User: How does this nanobody sit on its target, a Cro/Cl family transcriptional regulator?

Target: MGLLEYIRPMTSEQLEAFAFGCGTTPGQIKQVAYGRRASAELAIRIDIASGAAVTCEDIRPDVDWGYLRNSNDSNKAA

Starting design: QVQLVESGGGVVQPGRSLRLSCAASGFSSKYPVMGWYRQAPGKQRELVASIPVVNDFANYADSVKGRFTISRDNSKNTMYLQMNSLKPEDTAVYYCAKFDFSRSGPVFSYWGQGTQVTVSS

Here is the predicted structure of the unmutated complex.
């Protein structure tokens, strides 16, 4: 789900709570929803705070999230 | 069903402390954000402090930073607001709020009935 679609039905208080759950401001969340580039850290926080309704892949498709997810797990036996 | 019950309000002199409690019950999403809001007579409701369950970053209104501390006891499903160095301008009805952010899109907001805090000499 896109971030704009996810936040569009929120009241101002709900958006404020969501943004604080991401460690940012409502203004920053709106800018990202309208296309401003988010940091990878913020993309992760949005993914977590939305319960993966909006994924870090949705926010930053340019980042190789698959590589990052496997770097800690892939070396246990190999 | 989510229910929020505030307690701990009262009348105190300036410079004193109060501790508010918010007992939450009912089913909740995995990643709620909880917080305290307040509304003084003739003013709009404003955020005082919030604490998400996913990280430990508490957020505070500038007017209360350094004086108020929000905390959470997940084993008791209870949120607290420690209010130190109270001022007359802190006089308001204080509300506990919970915001459930769901994977399927709807956001649910839950509010307590409020507890009165009055700071007067």
């Amino acid at each position: 789900m896109g971030l704009l679609e996810y936040i569009r039905p929120m009241t101002s208080e709900q958006l404020e709570a969501f943004a604080f759950g991401c460690g940012t401001t409502p203004g920053q969340i709106k800018q990202v929803a309208y296309g401003r580039r988010a940091s990878a850290e913020l993309a992760i926080r949005i993914d977590i705070a939305s319960g993966a309704a909006v994924t870090c892949e949705d926010i930053r498709p340019d980042v190789d999230w698959g590589y990052l997810r496997n770097s800690n797990d892939s070396n246990k036996a190999a | 069903q989510v229910q929020l019950v505030e307690s701990g309000g009262g009348v105190v002199q300036p410079g004193r402390s109060l501790r508010l409690s918010c007992a939450a019950s009912g089913f909740s999403s995995k990643y709620p954000v909880m917080g305290w809001y307040r509304q003084a007579p003739g003013k709009q409701r404003e955020l005082v402090a919030s604490i998400p369950v996913v990280n430990d970053f508490a957020n505070y209104a500038d007017s209360v930073k350094g004086r108020f501390t929000i905390s959470r006891d997940n084993s008791k499903n209870t949120m607290y607001l420690q209010m130190n160095s109270l001022k007359p301008e802190d006089t308001a009805v204080y509300y506990c709020a919970k915001f459930d952010f769901s994977r399927s899109g709807p956001v649910f907001s839950y509010w307590g009935q409020g507890t009165q805090v009055t700071v007067s000499s």

Reply: All structures and outcomes here are predicted, and none is measured. Numbering runs sequentially along each chain.

The nanobody mainly covers a helix. Its CDR3 residues F99, F101 and V107 share a patch formed by target M10, E13, Q14, A17 and F18, while S102 makes a backbone hydrogen bond to target Y6. CDR2 lies against target F20 and G21, and the binder's framework R45 forms a salt bridge with target E13.

User: What does P106A in CDR3 do?

Reply: It is favored by the calculation and becomes the working design. Neither proline nor alanine touches the target consistently, so contacts don't explain the gain.

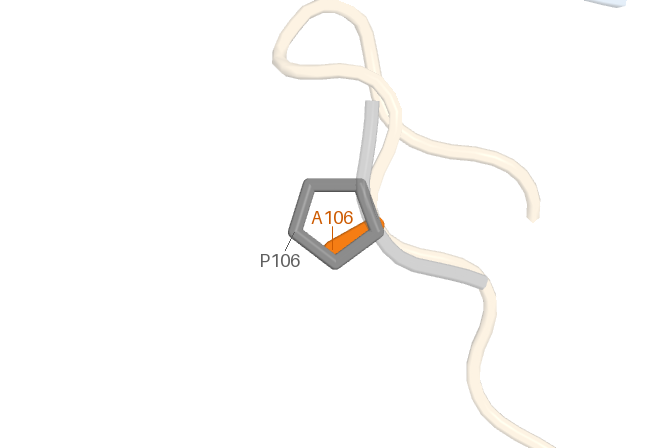
P106A, with the old side chain gray and the new one orange; target residues, blue in close-ups, are too distant to appear. The close-ups each come from a single predicted structure, whose polar contacts are dashed; only those that persist from model to model count as bonds in the text.

User: And N59K+F101L+G105K, across CDR2 and CDR3?

Reply: This mutant is predicted to bind far worse. Beforehand, N59 rests on target F20, F101 on target M10, A17 and F18, and G105 grazes target M1 and Y6. The mutant cannot be placed reliably, and no single mutation can be blamed.

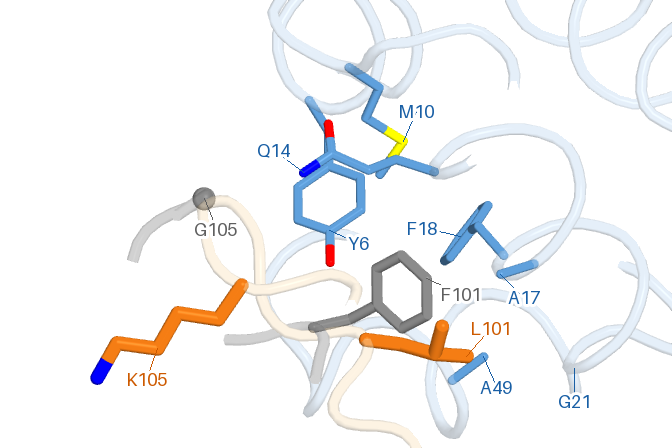
F101L and G105K near target Y6, M10, A17 and F18.

User: What about N55Q+S102R+V107I, in the same loops?

Reply: It is inferior by the score. Q55 only brushes the target, and I107 keeps valine's contacts. Position 102 loses its hydrogen bond to target Y6, and binder R103 its bond to the target's G51 backbone, which may explain the decline.

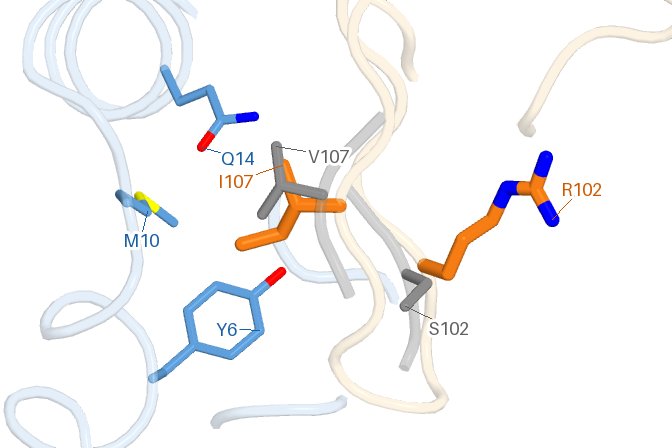
V107I and S102R with target Y6, M10 and Q14.

User: F101Y alone?

Reply: It is predicted to be severely damaging, with no dependable pose. Tyrosine adds just a hydroxyl, suggesting that the nonpolar patch at target M10, A17 and F18 lacks room or a partner for it.

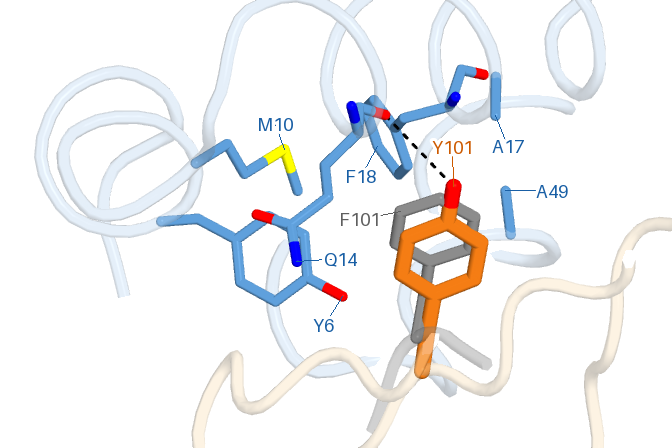
F101Y beside target M10, Q14, A17 and F18.

User: How does F101W+S102K+R103F fare?

Reply: The calculation strongly disfavors it and finds no trustworthy placement. It alters three neighbors that engage the target, including R103, which lies along target G51, A52 and A53. Tryptophan may be too bulky, but its effect isn't isolated.

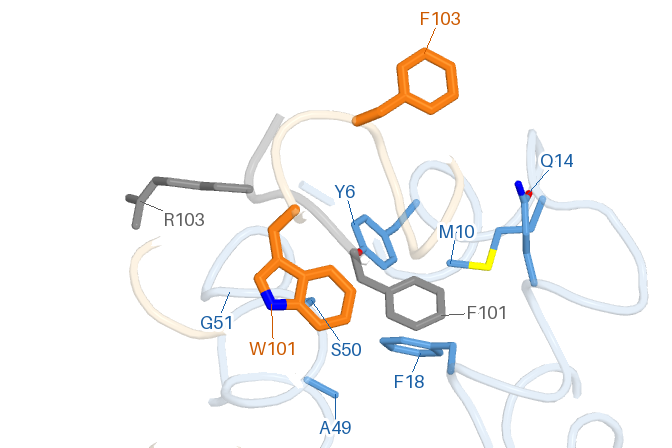
F101W and R103F with target Y6, M10, F18 and G51.

User: And N59I+R103S+G105W?

Reply: This is a far poorer predicted binder, and its pose is uncertain. Serine lacks the reach of R103, tryptophan could crowd the loop near target M1 and Y6, and isoleucine changes a partner of target F20. Any of these might contribute.

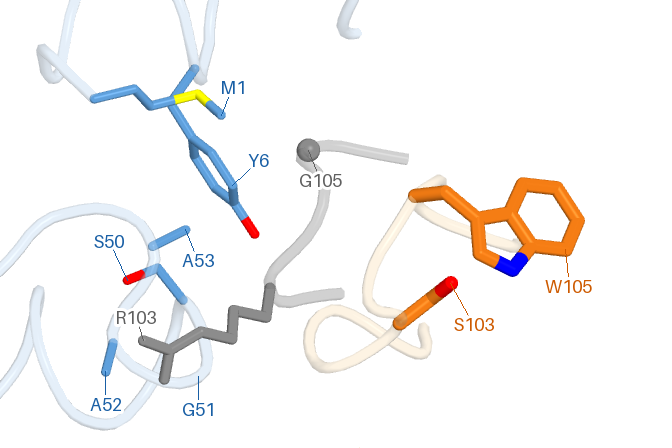
R103S and G105W laid onto the earlier pose, near target M1, Y6 and G51 to A53.

User: What happens with F57I in CDR2?

Reply: It is predicted to be tolerated, without gain, and isn't kept. The ring's contact with target R45 disappears, as does binder R103's hydrogen bond to target G51, so neither seems essential.

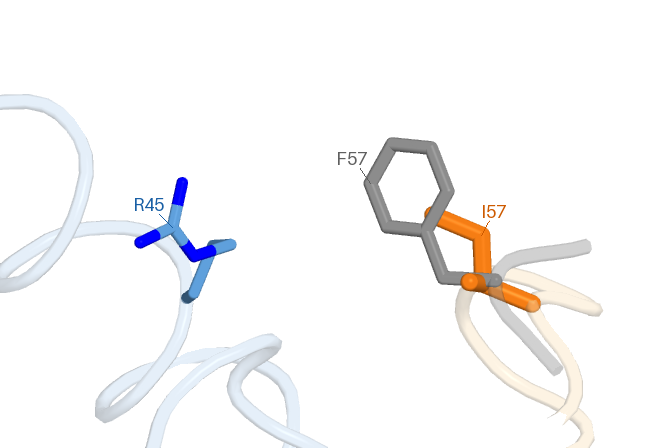
F57I beside target R45.

User: N59Q?

Reply: The score is about level, so the working design stands. The longer amide leans on target F20 much as asparagine does.

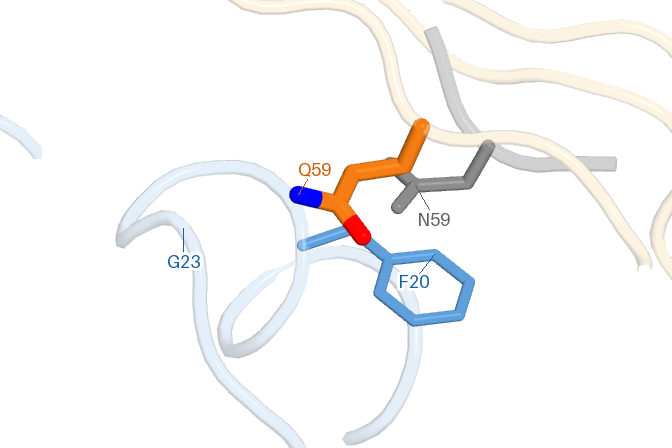
N59Q with target F20 and G23.

User: What of N55L+F57I+S102T?

Reply: This mutant is predicted to bind better and becomes the working design. Where N55 skims target G21, L55 settles against target C22 and R45. I57 has no stable contact, T102 keeps the backbone bond to target Y6, and binder R103 loses its packing on target A53. Leucine's added nonpolar contact is a plausible cause, though the mutations come together.

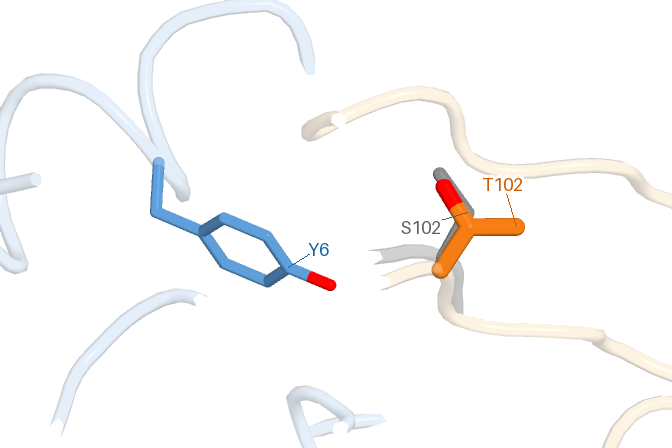
S102T beside target Y6.

User: Next, P52N+N59Q+D100E?

Reply: It is superior by the score, and all three mutations carry forward. Proline merely rests on target G21, whereas N52 hydrogen-bonds to the backbone of target F20 and G21 and packs against F20. Q59 adds a hydrogen bond to target E16, while CDR3 position 100 still makes no lasting contact. The new bonds appear to outweigh the packing lost by Y31 on target I48 and F99 on target E13.

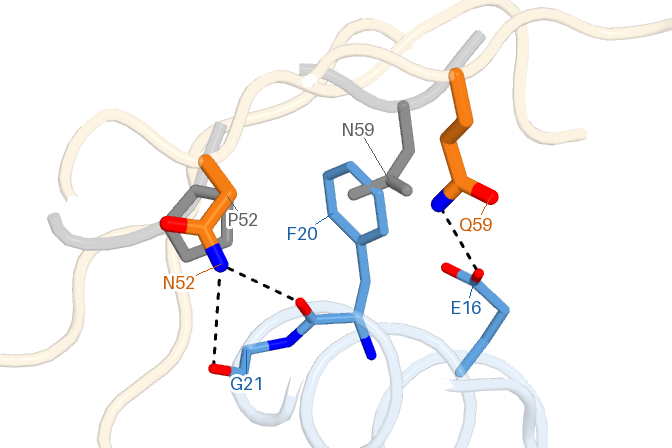
P52N and N59Q with target E16, F20 and G21.

User: How about S50Y+I51Y+L55I, all in CDR2?

Reply: It is disfavored by the calculation. Y50 extends serine's contact with target F20 to E16 and A17, even bonding to the A17 backbone, while position 51 stays marginal. But I55 lets go of target R45, and N52 loses its bond to target G21. Those losses may cost more than the tyrosine adds.

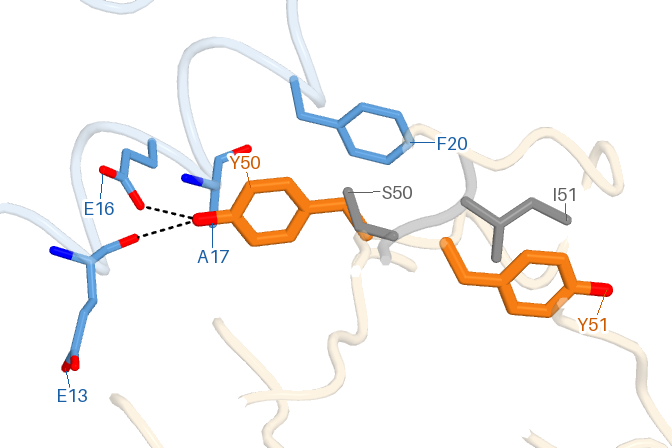
S50Y and I51Y near target E13, E16, A17 and F20.

User: And A58I+Q59N+T102E?

Reply: Predicted binding is essentially unchanged, and the mutant isn't adopted. Position 58 loses a faint touch on target F20. N59 stays on F20 but drops the bond to target E16, suggesting that bond matters little. E102 still bonds to target Y6, as a backbone interaction can with different side chains.

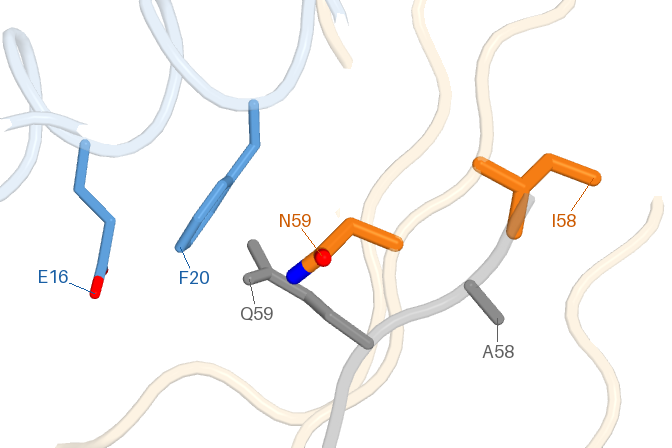
Q59N and A58I with target E16 and F20.

User: What about V33T+N52L+R103F, one in each CDR?

Reply: It is far inferior by the score. T33 stays against target F20, but L52 cannot make asparagine's side-chain hydrogen bonds, F103 loses target G51, and binder L55 leaves target R45. The damage may be shared.

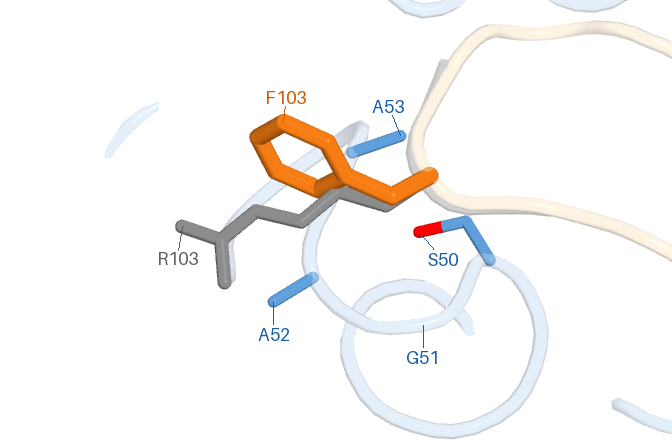
R103F beside target S50, G51, A52 and A53.

User: L55G by itself?

Reply: That gives a poorer predicted binder. Removing the side chain removes the packing on target R45, which supports a role for leucine, though glycine may also loosen the loop.

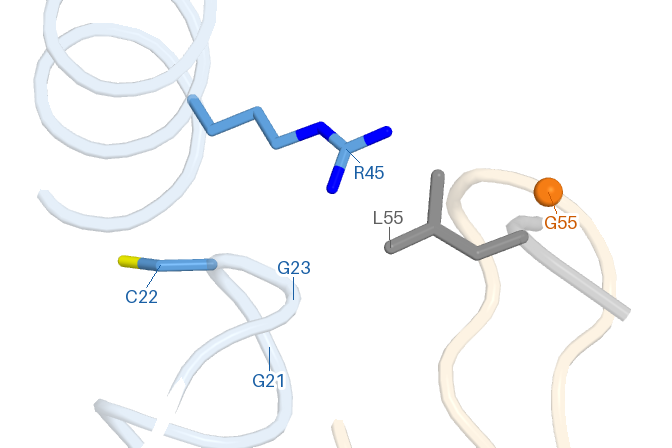
L55G with target G21, C22, G23 and R45.

User: And F101Q?

Reply: It is predicted to bind much worse. Glutamine abandons target M10, Q14, A17 and F18 for Y6. Binder T102 also loses its bond to target Y6, and R103 its contact with target A52. A polar amide seems a poor substitute for the ring on this greasy patch.

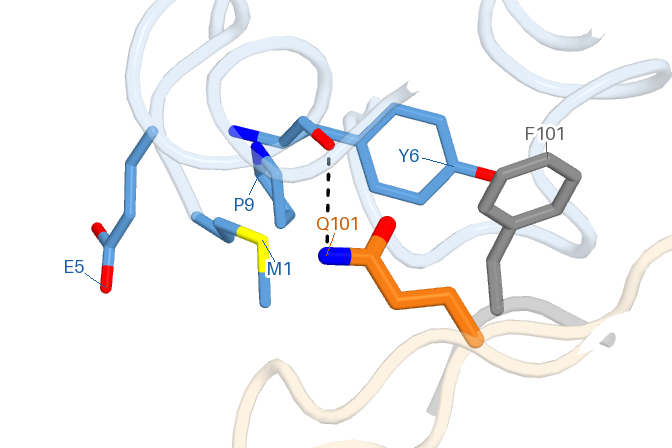
F101Q, with the old binder laid onto the new pose, near target M1, E5, Y6 and P9.

User: What does N52M do?

Reply: It is predicted to be damaging. Methionine covers target F20 and G21 without bonding to their backbone, and binder L55 slips off target R45. Y31 regains target I48 and F99 regains target E13, yet that doesn't compensate, pointing to the value of asparagine's hydrogen bonds.

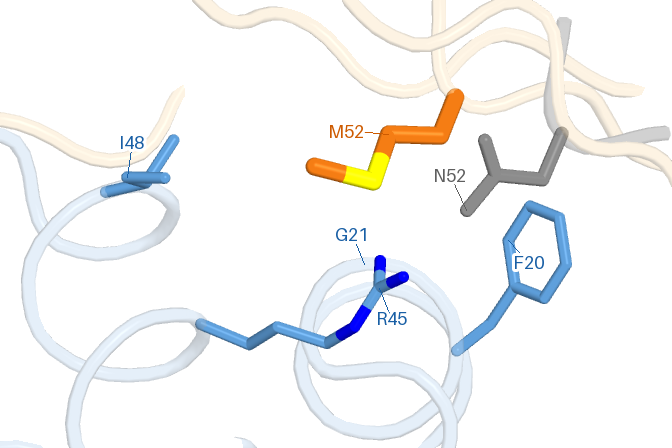
N52M among target F20, G21, R45 and I48.

User: And A58F+Q59R+F99N?

Reply: The calculation disfavors it. F58 remains peripheral, R59 keeps target F20 but not the bond to E16, and N99 scarcely reaches target A17, where phenylalanine covers both Q14 and A17. Binder P32 gains target G21, but binder Y37 and R45 lose target E13, and S109 loses its bond to target Q14. Removing the ring may unsettle this edge, though that isn't tested alone.

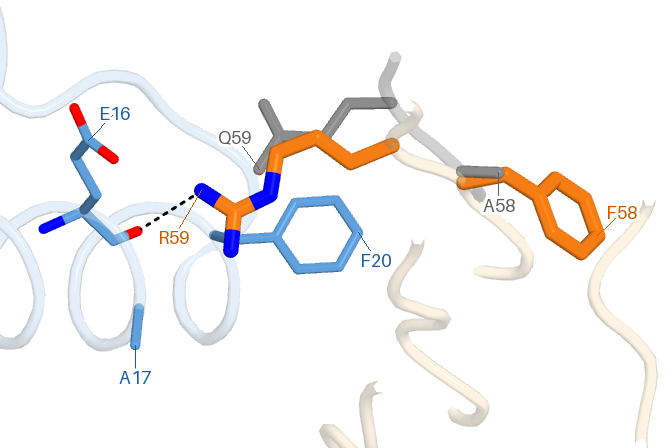
Q59R and A58F with target E16, A17 and F20.

User: Which design comes out best?

Reply: The one carrying P52N+N55L+F57I+N59Q+D100E+S102T+P106A. It is a far better predicted binder than the start, with a confidently modelled interface.

Final design: QVQLVESGGGVVQPGRSLRLSCAASGFSSKYPVMGWYRQAPGKQRELVASINVVLDIAQYADSVKGRFTISRDNSKNTMYLQMNSLKPEDTAVYYCAKFEFTRSGAVFSYWGQGTQVTVSS

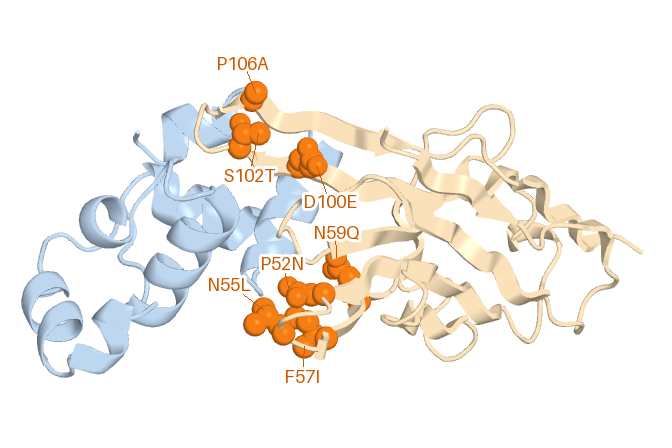
The final complex, with the target pale blue, the binder pale orange and side chains changed from the start as orange spheres.

User: So what does this target want from a binder?

Reply: The predictions favor phenylalanine at binder position 101, against target M10, Q14, A17 and F18, since every mutant replacing it fares far worse. They also favor asparagine at 52, bonding to the backbone of target F20 and G21, and leucine at 55, against target R45.

Evidence for keeping binder F99 and R103 is weaker, coming only from combined mutations. In the final model, binder V33, S50, I57 and Q59 surround target F20, Y31 bonds to the backbone of target A17 and F18, and framework Y37, R45 and W111 hold target E13.

There is latitude at binder 57, for either amide at 59, and at 102 among residues that preserve the backbone bond to target Y6. The predictions argue against polar groups at 101, a purely hydrophobic side chain at 52, and stripping the side chain from 55.